Engineer: The target is the long-chain-fatty-acid--CoA ligase of Streptomyces ipomoeae, possibly just one domain of it, and the binder is an antibody Fv.

Target sequence: MVEGYPMAPLEIEQAIAAHPDVAAALVFGVPDADTGERAIALVEPEPGRRIDPAALLDHLSGRLGAYKHPSEIAVVEKLPVLSSGKLGRQRLAAEYTSSHTG

Starting design: VH: EVQLVESGGGLVQPDGSLRLSCAVSGYTSSKKGYFNWIRQTPGKGLEWVASVLGETIKNYNPSVKGRITISRDGSKNTFYLQMNSLRAEDTAVYYCAKRVSKRGGNALDVWGQGTLVTVSS VL: DIQLTQSPSSLSASVGDRVTITCRASKSIRFGSNNKLNWYQQKPGRAPKLLIYAASNLGSGVPSRFSGSGSGTDFTLTISSLQPEDFATYYCQQYYFLPYTFGQGTKVEIK

Modelled complex:
């Protein structure tokens, strides 16, 4: 749940991937003390392109309600190949979350 | 408490190769987070080299892309920096650093002591 | 790439002085309410130490005389009452755009 709504990673991924400079996007939820869960987006640019996370967030405002916006957008050089979407997202969420426990 | 100890620095010839290691220790082996290599020279100051999240999401400074690879051995809680085709400008003290606190981003609150890499001219 | 420009490059001050160091990013590094900027302190022969994260949050164990402020492109590190142990070089660092970059540093010397 992100801000009281079920998190829909595929919908957010598709909205991000519609941006012409985005080659791929990967969205997953992590625990959040206030909302239960918050969305993190990892974004791979098209070759030779550069992505401004704030501009990408502006792109999303015409496609997603504000409560569906990821709380973080991090640009990465190359996204991992996931064997399945749900299991791969769960693994990434666990790896991301473990970095916050020390 | 988490501690980082670098090793593997030394003198190397141009076009040579070297592998740096960063051993991670603490009371409980932590799961992965952002792990980073940072280097420092008197002329260029601090320069971010590479990072990895978990085992698979890796980012590199373009200045080293194609020559330097970050990797991890999860069974040994050790991170590596494989350095190939070394140049004089790669001479630096290399630090490993990671985020341990719950705060977001690349806020690096644990650093190793550094290991010196010297590429002879 | 985002260039971070620190001012001044060096300064001398007396114990007890208020010291202000600025960091200007060549492009905004703000995402929502989050400014992707950290401050580090480095003493000679030692690794950097985190002081401030996300522009304004005090790192663990960092004395309260250190504070950070600013947003977007303009950021400030303040030492409210300089102590002898604050002799060091200070670096800002952004993690908004790849590659992540550091400022050139500001050396603080005690008169």
């Amino acid at each position: 749940m992100v801000e009281g709504y079920p998190m829909a990673p595929l919908e957010i991924e598709q909205a991000i991937a519609a941006h012409p400079d985005v080659a791929a996007a990967l969205v997953f939820g992590v625990p959040d003390a206030d909302t239960g869960e918050r969305a993190i987006a990892l974004v791979e640019p098209e070759p030779g392109r550069r992505i401004d996370p704030a501009a990408l967030l502006d792109h999303l405002s015409g496609r997603l309600g504000a409560y569906k916006h990821p709380s973080e957008i991090a640009v990465v050089e190359k996204l991992p190949v996931l064997s399945s979407g749900k299991l791969g997202r769960q693994r990434l969420a666990a790896e991301y979350t473990s970095s916050h426990t020390g | 408490e988490v501690q980082l100890v670098e090793s593997g620095g030394g003198l190397v010839q141009p076009d040579g190769s070297l592998r740096l290691s960063c051993a991670v220790s603490g009371y409980t082996s932590s799961k992965k987070g952002y792990f980073n290599w940072i280097r420092q020279t008197p002329g260029k100051g601090l320069e971010w080299v590479a990072s990895v999240l978990g085992e698979t999401i890796k980012n590199y400074n373009p200045s080293v892309k194609g020559r330097i690879t970050i990797s991890r051995d999860g069974s040994k809680n050790t991170f590596y920096l494989q350095m190939n085709s070394l140049r004089a400008e790669d001479t630096a003290v290399y630090y490993c650093a990671k985020r341990v606190s719950k705060r977001g981003g690349n806020a690096l609150d644990v650093w190793g002591q550094g290991t010196l890499v010297t590429v002879s001219s | 790439d985002i260039q971070l420009t620190q001012s001044p490059s060096s300064l001398s001050a007396s114990v007890g002085d208020r010291v202000t160091i600025t960091c200007r990013a060549s492009k905004s590094i703000r995402f929502g309410s989050n400014n992707k900027l950290n401050w580090y302190q480095q003493k000679p022969g030692r690794a950097p130490k985190l002081l401030i994260y996300a522009a304004s949050n005090l790192g663990s164990g960092v004395p309260s005389r250190f504070s950070g402020s600013g947003s977007g492109t303009d950021f400030t590190l303040t030492i409210s009452s300089l102590q002898p142990e604050d002799f060091a070089t200070y670096y800002c660092q952004q993690y908004y755009f790849l590659p992540y970059t550091f400022g050139q540093g500001t050396k603080v010397e005690i008169k």

How does it sit?

Analyst: Every outcome here is a prediction, drawn from computed structures of the complex, with nothing measured. Numbering runs sequentially along each chain, without an antibody scheme.

Light-chain F31 lies against the target's P53, A54, L57, E72 and I73. Light-chain Y96, F97 and L98 cover target R50, D52 to A54, V75 and V76, while light-chain K27 pairs with D52. Heavy-chain CDR-H2 meets the target around V76, E77 and P80, and CDR-H1 and CDR-H3 reach its C-terminal tail.

Engineer: What about heavy-chain Y34V with light-chain F31Y/Y96W? Heavy-chain Y34 grazes target S99, light-chain F31 fills the patch around target L57, and light-chain Y96 hydrogen-bonds to target D52 and the A54 backbone.

Analyst: This mutant is far less likely to bind, by the model, and has no reliable pose. Enlarging both light-chain rings may disturb a close fit, but no single replacement can be blamed.

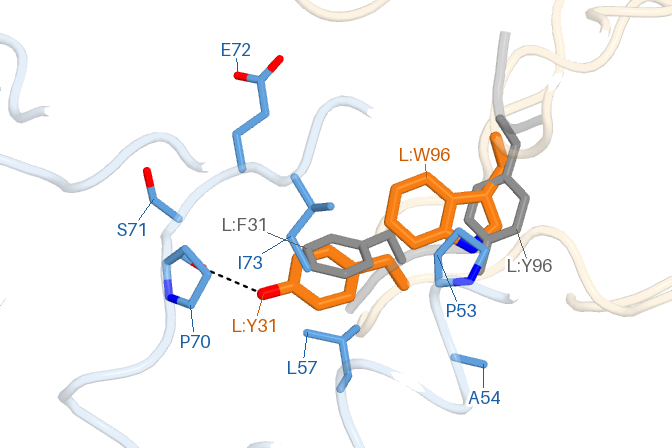
Light-chain F31Y/Y96W near target P53, A54, L57 and I73, with old side chains gray, new ones orange and target residues blue. Each close-up shows one of several predicted models, with close polar atoms joined by dashes; the discussion ignores those that don't recur across predictions.

Engineer: And heavy-chain K31N/G54L with light-chain F31S? Heavy-chain K31 rests on target S98, heavy-chain G54 brushes target E95, and light-chain F31 covers that same patch.

Analyst: The model makes binding much less likely and cannot place the antibody with confidence. Serine would leave a largely nonpolar surface uncovered, a plausible cause, though the heavy-chain replacements could contribute.

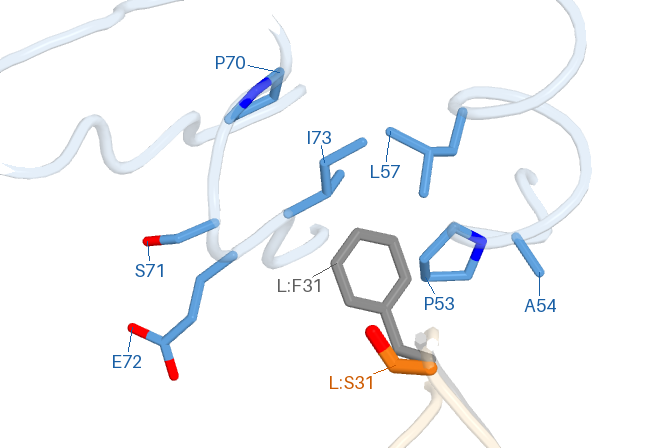
Light-chain F31S laid onto the earlier design's pose, near target P53, A54, L57 and I73.

Engineer: Take light-chain F97E. The phenylalanine packs against target R50 and D52.

Analyst: It is less likely to bind, by the model, and no dependable pose emerges. Glutamate might pair with the arginine, but I suspect a negative charge beside target D52 is unwelcome.

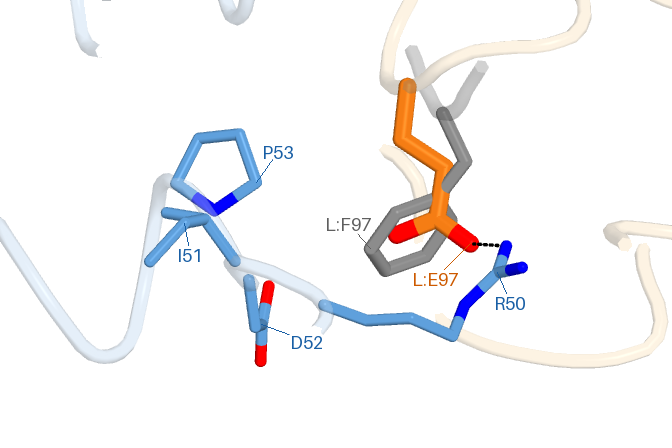
Light-chain F97E beside target R50, I51, D52 and P53.

Engineer: What about light-chain F97N, replacing that same ring on target R50 and D52?

Analyst: By the model, this is far more likely to bind, and it becomes the incumbent. The asparagine hydrogen-bonds to the target's I51 backbone and packs against V75. A small neutral amide seems to suit that exposed backbone. Heavy-chain L53 and T56 also gain contact with target E95 and P80, respectively, while heavy-chain R99 loses its hydrogen bond to target S99.

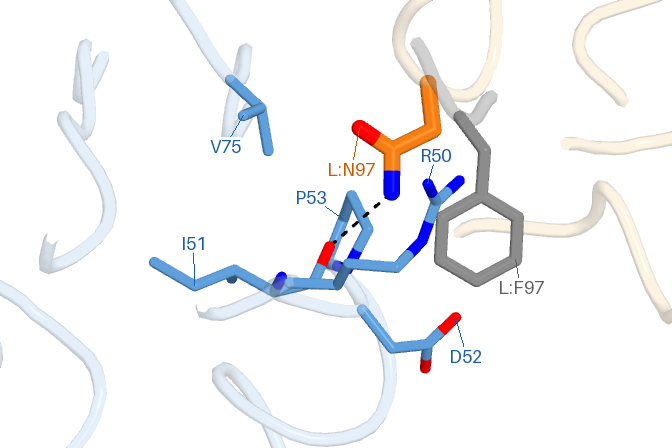
Light-chain F97N with target R50, I51, D52 and V75.

Engineer: How does heavy-chain Y34F/G54L compare? In the incumbent, the tyrosine has no steady contact and the glycine only skims target E95.

Analyst: It is about as likely to bind, by the model, so the incumbent stays. The phenylalanine makes no steady contact either, while the leucine packs on target L92, E95 and Y96. However, the pose shifts, heavy-chain L53 and T56 lose their packing, and heavy-chain E55 nears the like-charged target E95. Gains and losses may cancel.

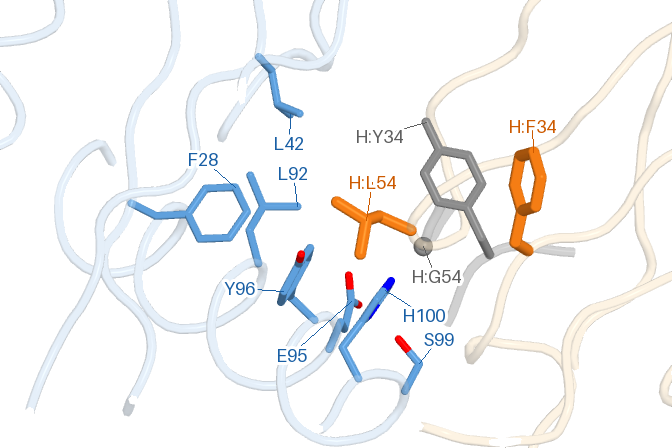
Heavy-chain Y34F/G54L near target L92, E95, Y96 and S99.

Engineer: Consider heavy-chain L53P. That leucine leans on target E95 and Y96.

Analyst: Binding becomes less likely in the model. Proline hardly reaches E95 and loses the target's Y96. It is probably too short to cover this helix face, and it may also constrain the loop.

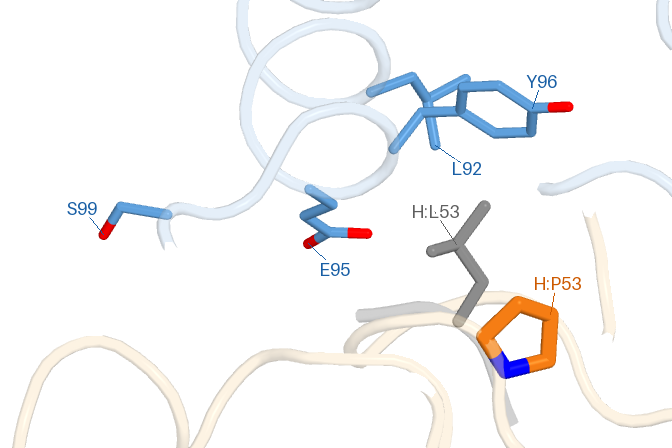
Heavy-chain L53P facing target L92, E95 and Y96.

Engineer: What of heavy-chain G33F with light-chain N97D? The glycine lightly touches target E95, S98 and S99, and the asparagine holds the target's I51 backbone and V75.

Analyst: The model rates the pair much less likely to bind. The phenylalanine only grazes target S99, and the aspartate trades the asparagine's contacts for a salt bridge with target R50. That trade could be costly, although this mutant cannot separate it from the added bulk.

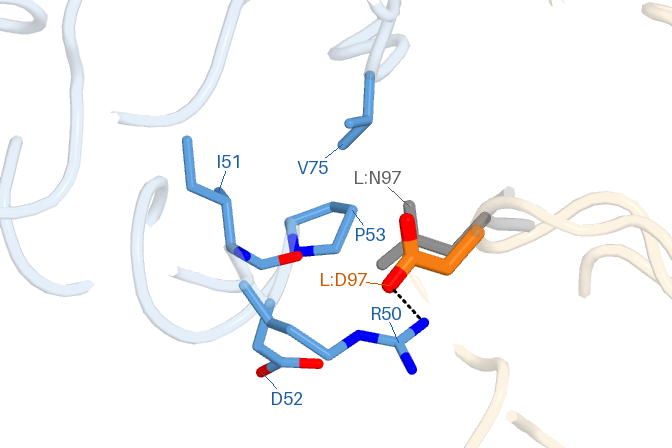
Light-chain N97D among target R50, I51, D52 and V75.

Engineer: Suppose we take heavy-chain K32R/T56F with light-chain Y96N. The lysine brushes target E95 and S98, the threonine sits on target P80, and the tyrosine engages target D52, P53 and A54.

Analyst: That is far less likely to bind, by the model, with no trustworthy pose. Asparagine probably cannot reproduce the tyrosine's reach and packing, but the other replacements cloud the cause.

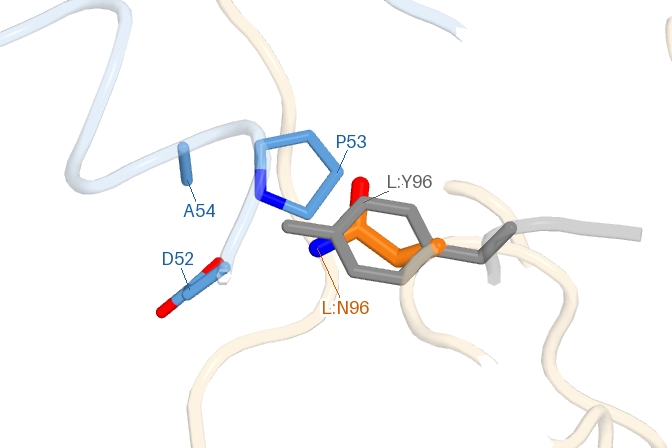
Light-chain Y96N beside target D52, P53 and A54.

Engineer: And heavy-chain G33A/Y34E/I57F? The glycine skims target E95, S98 and S99, the tyrosine lacks a steady partner, and the isoleucine packs on target V76, P80 and L92.

Analyst: The modelled likelihood of binding falls sharply, and the placement is uncertain. Phenylalanine may crowd the isoleucine's nonpolar site, or glutamate may unsettle the antibody's own packing. Neither is tested alone.

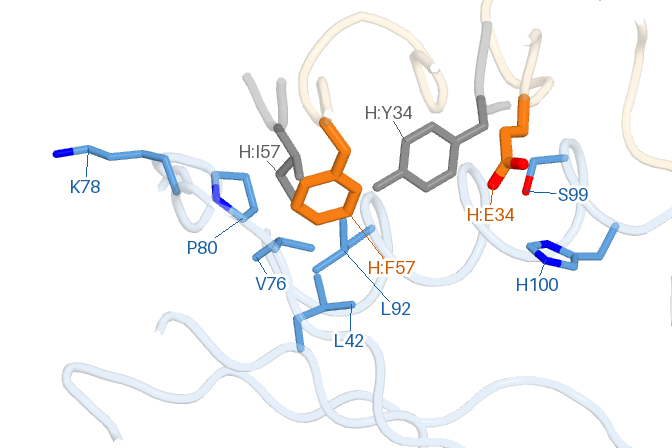
Heavy-chain I57F/Y34E with target V76, P80, L92 and S99.

Engineer: What happens with heavy-chain S101N? The serine has no lasting target contact.

Analyst: The model finds binding about equally likely, and the incumbent stands. Asparagine finds no partner either, which probably explains the indifference, although heavy-chain L53 slips off target E95.

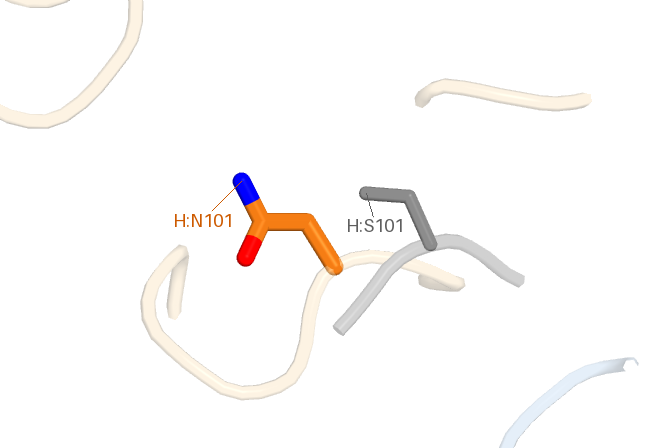
Heavy-chain S101N, with no target residue close enough to draw.

Engineer: How about light-chain N97A, where the asparagine bonds to the target's I51 backbone and touches V75?

Analyst: This mutant is much less likely to bind, by the model. Alanine makes no steady contact, light-chain L98 loses target V76, and heavy-chain L53 and T56 lose target E95 and P80. Smallness alone is evidently insufficient, and the amide may help seat both chains.

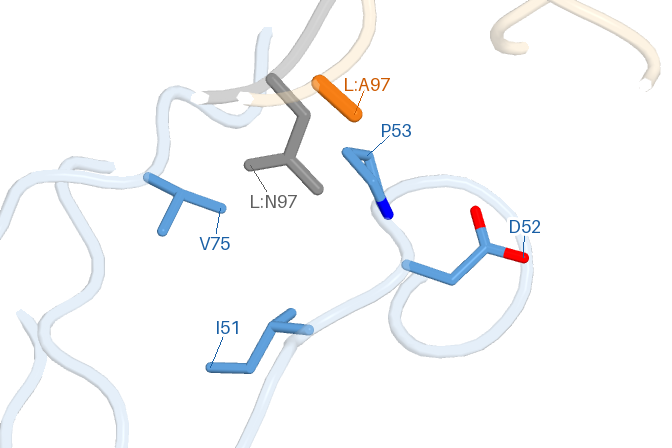
Light-chain N97A near target I51, D52, P53 and V75.

Engineer: Take light-chain Y96I. The tyrosine packs on target D52 and P53 and hydrogen-bonds to D52 and the A54 backbone.

Analyst: The model puts it far below the incumbent in likelihood of binding. Isoleucine keeps only the P53 packing. Light-chain N97 picks up target P53, but light-chain F31 loses target A54 and the heavy chain sheds some packing. This single replacement suggests that the site needs the tyrosine's hydrogen bonding and shape, beyond mere hydrophobicity.

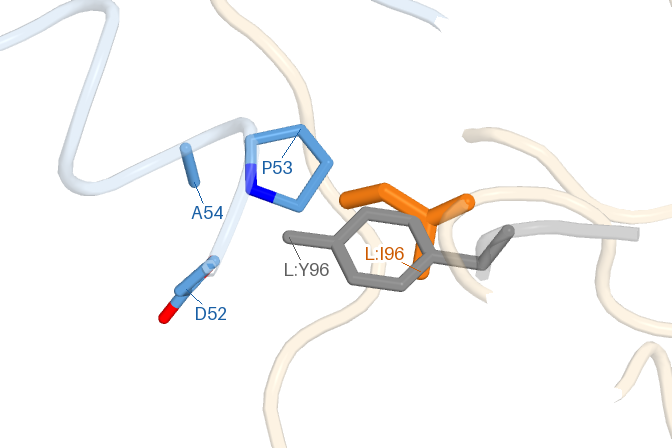
Light-chain Y96I against target D52, P53 and A54.

Engineer: What about heavy-chain Y60H with light-chain L98P/P99G? The tyrosine's backbone bonds to target E77, the leucine packs on target V75 and V76, and the proline has no steady contact.

Analyst: Binding is far less likely, according to the model. Histidine keeps the backbone bond and adds another to E77, and the glycine stays out of contact. The new proline retains only target V75, which light-chain N97 now loses. Moving a proline may reshape CDR-L3, though the replacements cannot be judged separately.

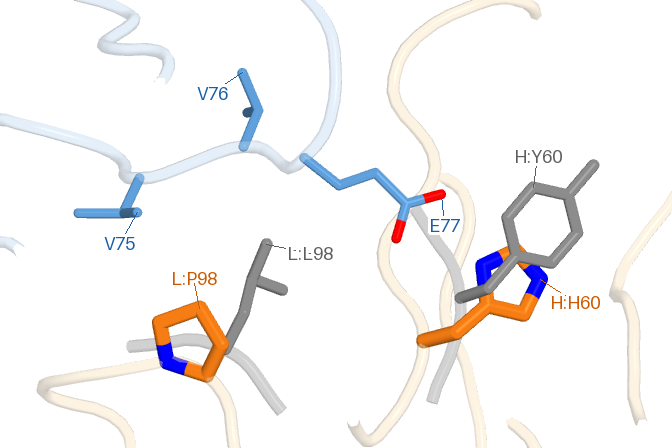
Light-chain L98P and heavy-chain Y60H beside target V75, V76 and E77.

Engineer: Consider light-chain N97R, again replacing the amide at the target's I51 backbone and V75.

Analyst: It comes out much less likely to bind in the model, without a settled pose. Arginine can donate hydrogen bonds, but it is probably too long here and brings positive charge near target R50.

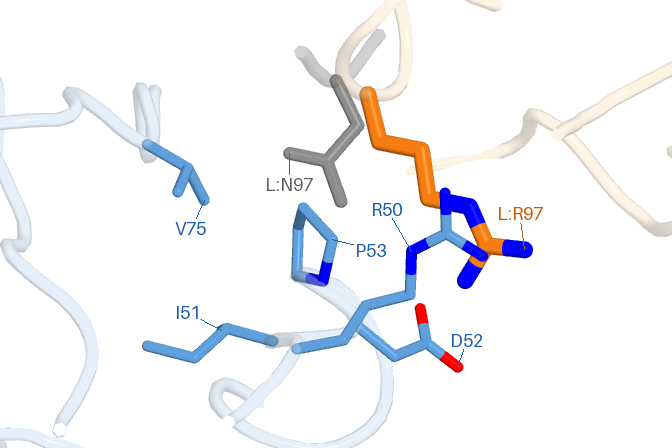
Light-chain N97R near target R50, I51, D52 and V75.

Engineer: And light-chain N97D by itself, in place of those same I51 and V75 contacts?

Analyst: By the model, it too is far less likely to bind. Aspartate forms a salt bridge with target R50, and the light-chain L98 backbone also bonds to R50, but the asparagine's contacts disappear. Aspartate has nearly the same shape yet cannot donate a hydrogen bond, which suggests that a neutral donor matters more here than a charge pair.

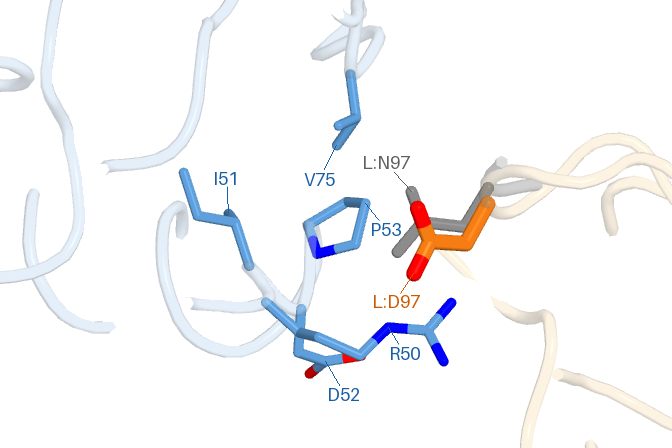
Light-chain N97D alone, with target R50, I51, D52 and V75.

Engineer: How does heavy-chain K32Y/G54L/K102Y fare? Heavy-chain K32 grazes target E95 and S98, the glycine brushes target E95, and heavy-chain K102 has no steady contact in the incumbent.

Analyst: This mutant is more likely to bind, by the model, and takes over as incumbent. Heavy-chain Y32 packs on target E95 and H100, and heavy-chain L54 on target E95. Heavy-chain Y102 hydrogen-bonds to target R38 and E72 and packs on target Y96 and T97. Larger uncharged surfaces seem to fill loose parts of the interface. The credit is shared, and the leucine brings no net gain when paired with heavy-chain Y34F.

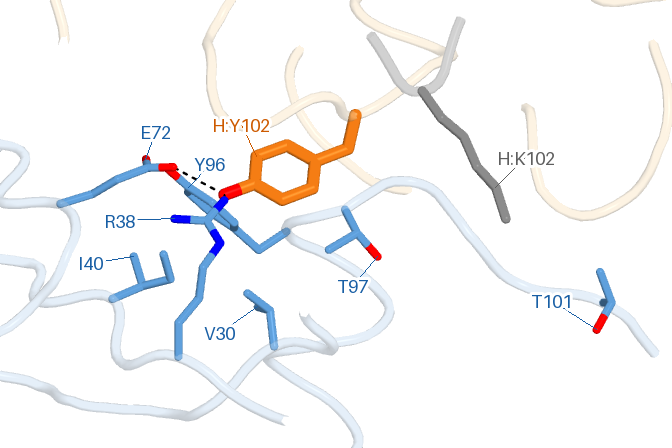
Heavy-chain K102Y with target R38, E72, Y96 and T97.

Engineer: What about heavy-chain S29G/N106Y? The serine lightly touches target S98 and H100, and the asparagine has no steady partner.

Analyst: The model judges it more likely to bind, so both replacements carry forward. The glycine just grazes target T101, while the tyrosine hydrogen-bonds to target E72 and packs on target E72 and Y96. Heavy-chain E1 and V2 gain target H100. In exchange, heavy-chain Y102 leaves target Y96 and T97, and heavy-chain G33 loses a backbone bond to target E95. The new ring may anchor CDR-H3 while the glycine makes room for the target's tail, but neither effect is isolated.

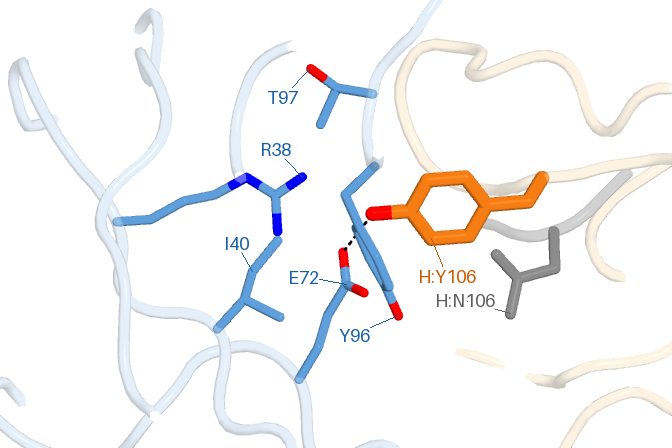
Heavy-chain N106Y near target R38, I40, E72 and Y96.

Engineer: Which design comes out best overall?

Analyst: That one, carrying light-chain F97N and heavy-chain S29G/K32Y/G54L/K102Y/N106Y. By the model, it is far more likely to bind than the starting design, and its interface is confidently predicted.

Final design: VH: EVQLVESGGGLVQPDGSLRLSCAVSGYTGSKYGYFNWIRQTPGKGLEWVASVLLETIKNYNPSVKGRITISRDGSKNTFYLQMNSLRAEDTAVYYCAKRVSYRGGYALDVWGQGTLVTVSS VL: DIQLTQSPSSLSASVGDRVTITCRASKSIRFGSNNKLNWYQQKPGRAPKLLIYAASNLGSGVPSRFSGSGSGTDFTLTISSLQPEDFATYYCQQYYNLPYTFGQGTKVEIK

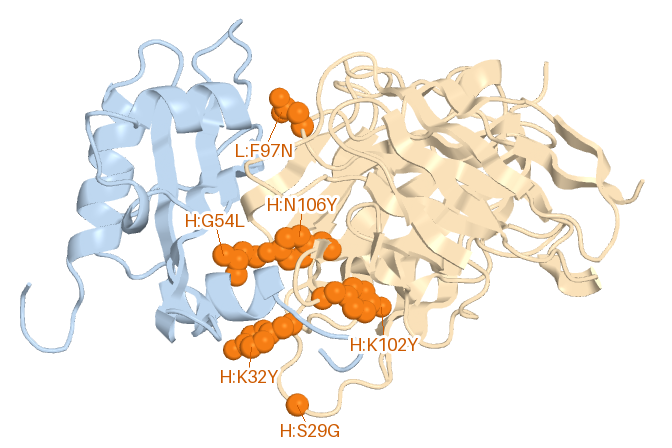
The whole final complex, with the target pale blue, the binder pale orange and side chains that differ from the start as orange spheres.

Engineer: So what does this target want from a binder?

Analyst: The predictions most clearly favor a small neutral amide at light-chain 97, for the target's I51 backbone, and tyrosine at light-chain 96, for target D52 to A54. Light-chain F31 and L98 supply nonpolar packing alongside, though the evidence for them comes from combined replacements.

On the heavy chain, they favor leucine over proline at 53, against the target's L92, E95 and Y96. With less certainty about each, they favor Y32 and L54 on that same helix, Y106 at target E72 and Y96, and Y102, which ends up against target H100. Heavy-chain I57 covers target V76 and P80, while heavy-chain N59, Y60 and K65 hold target E77.

They disfavor charge of either sign, alanine or a bulky phenylalanine at light-chain 97, and isoleucine at light-chain 96. Rearranging the CDR-L3 proline also looks risky. Here, a new salt bridge does not make up for losing a well-placed hydrogen bond to the target's backbone.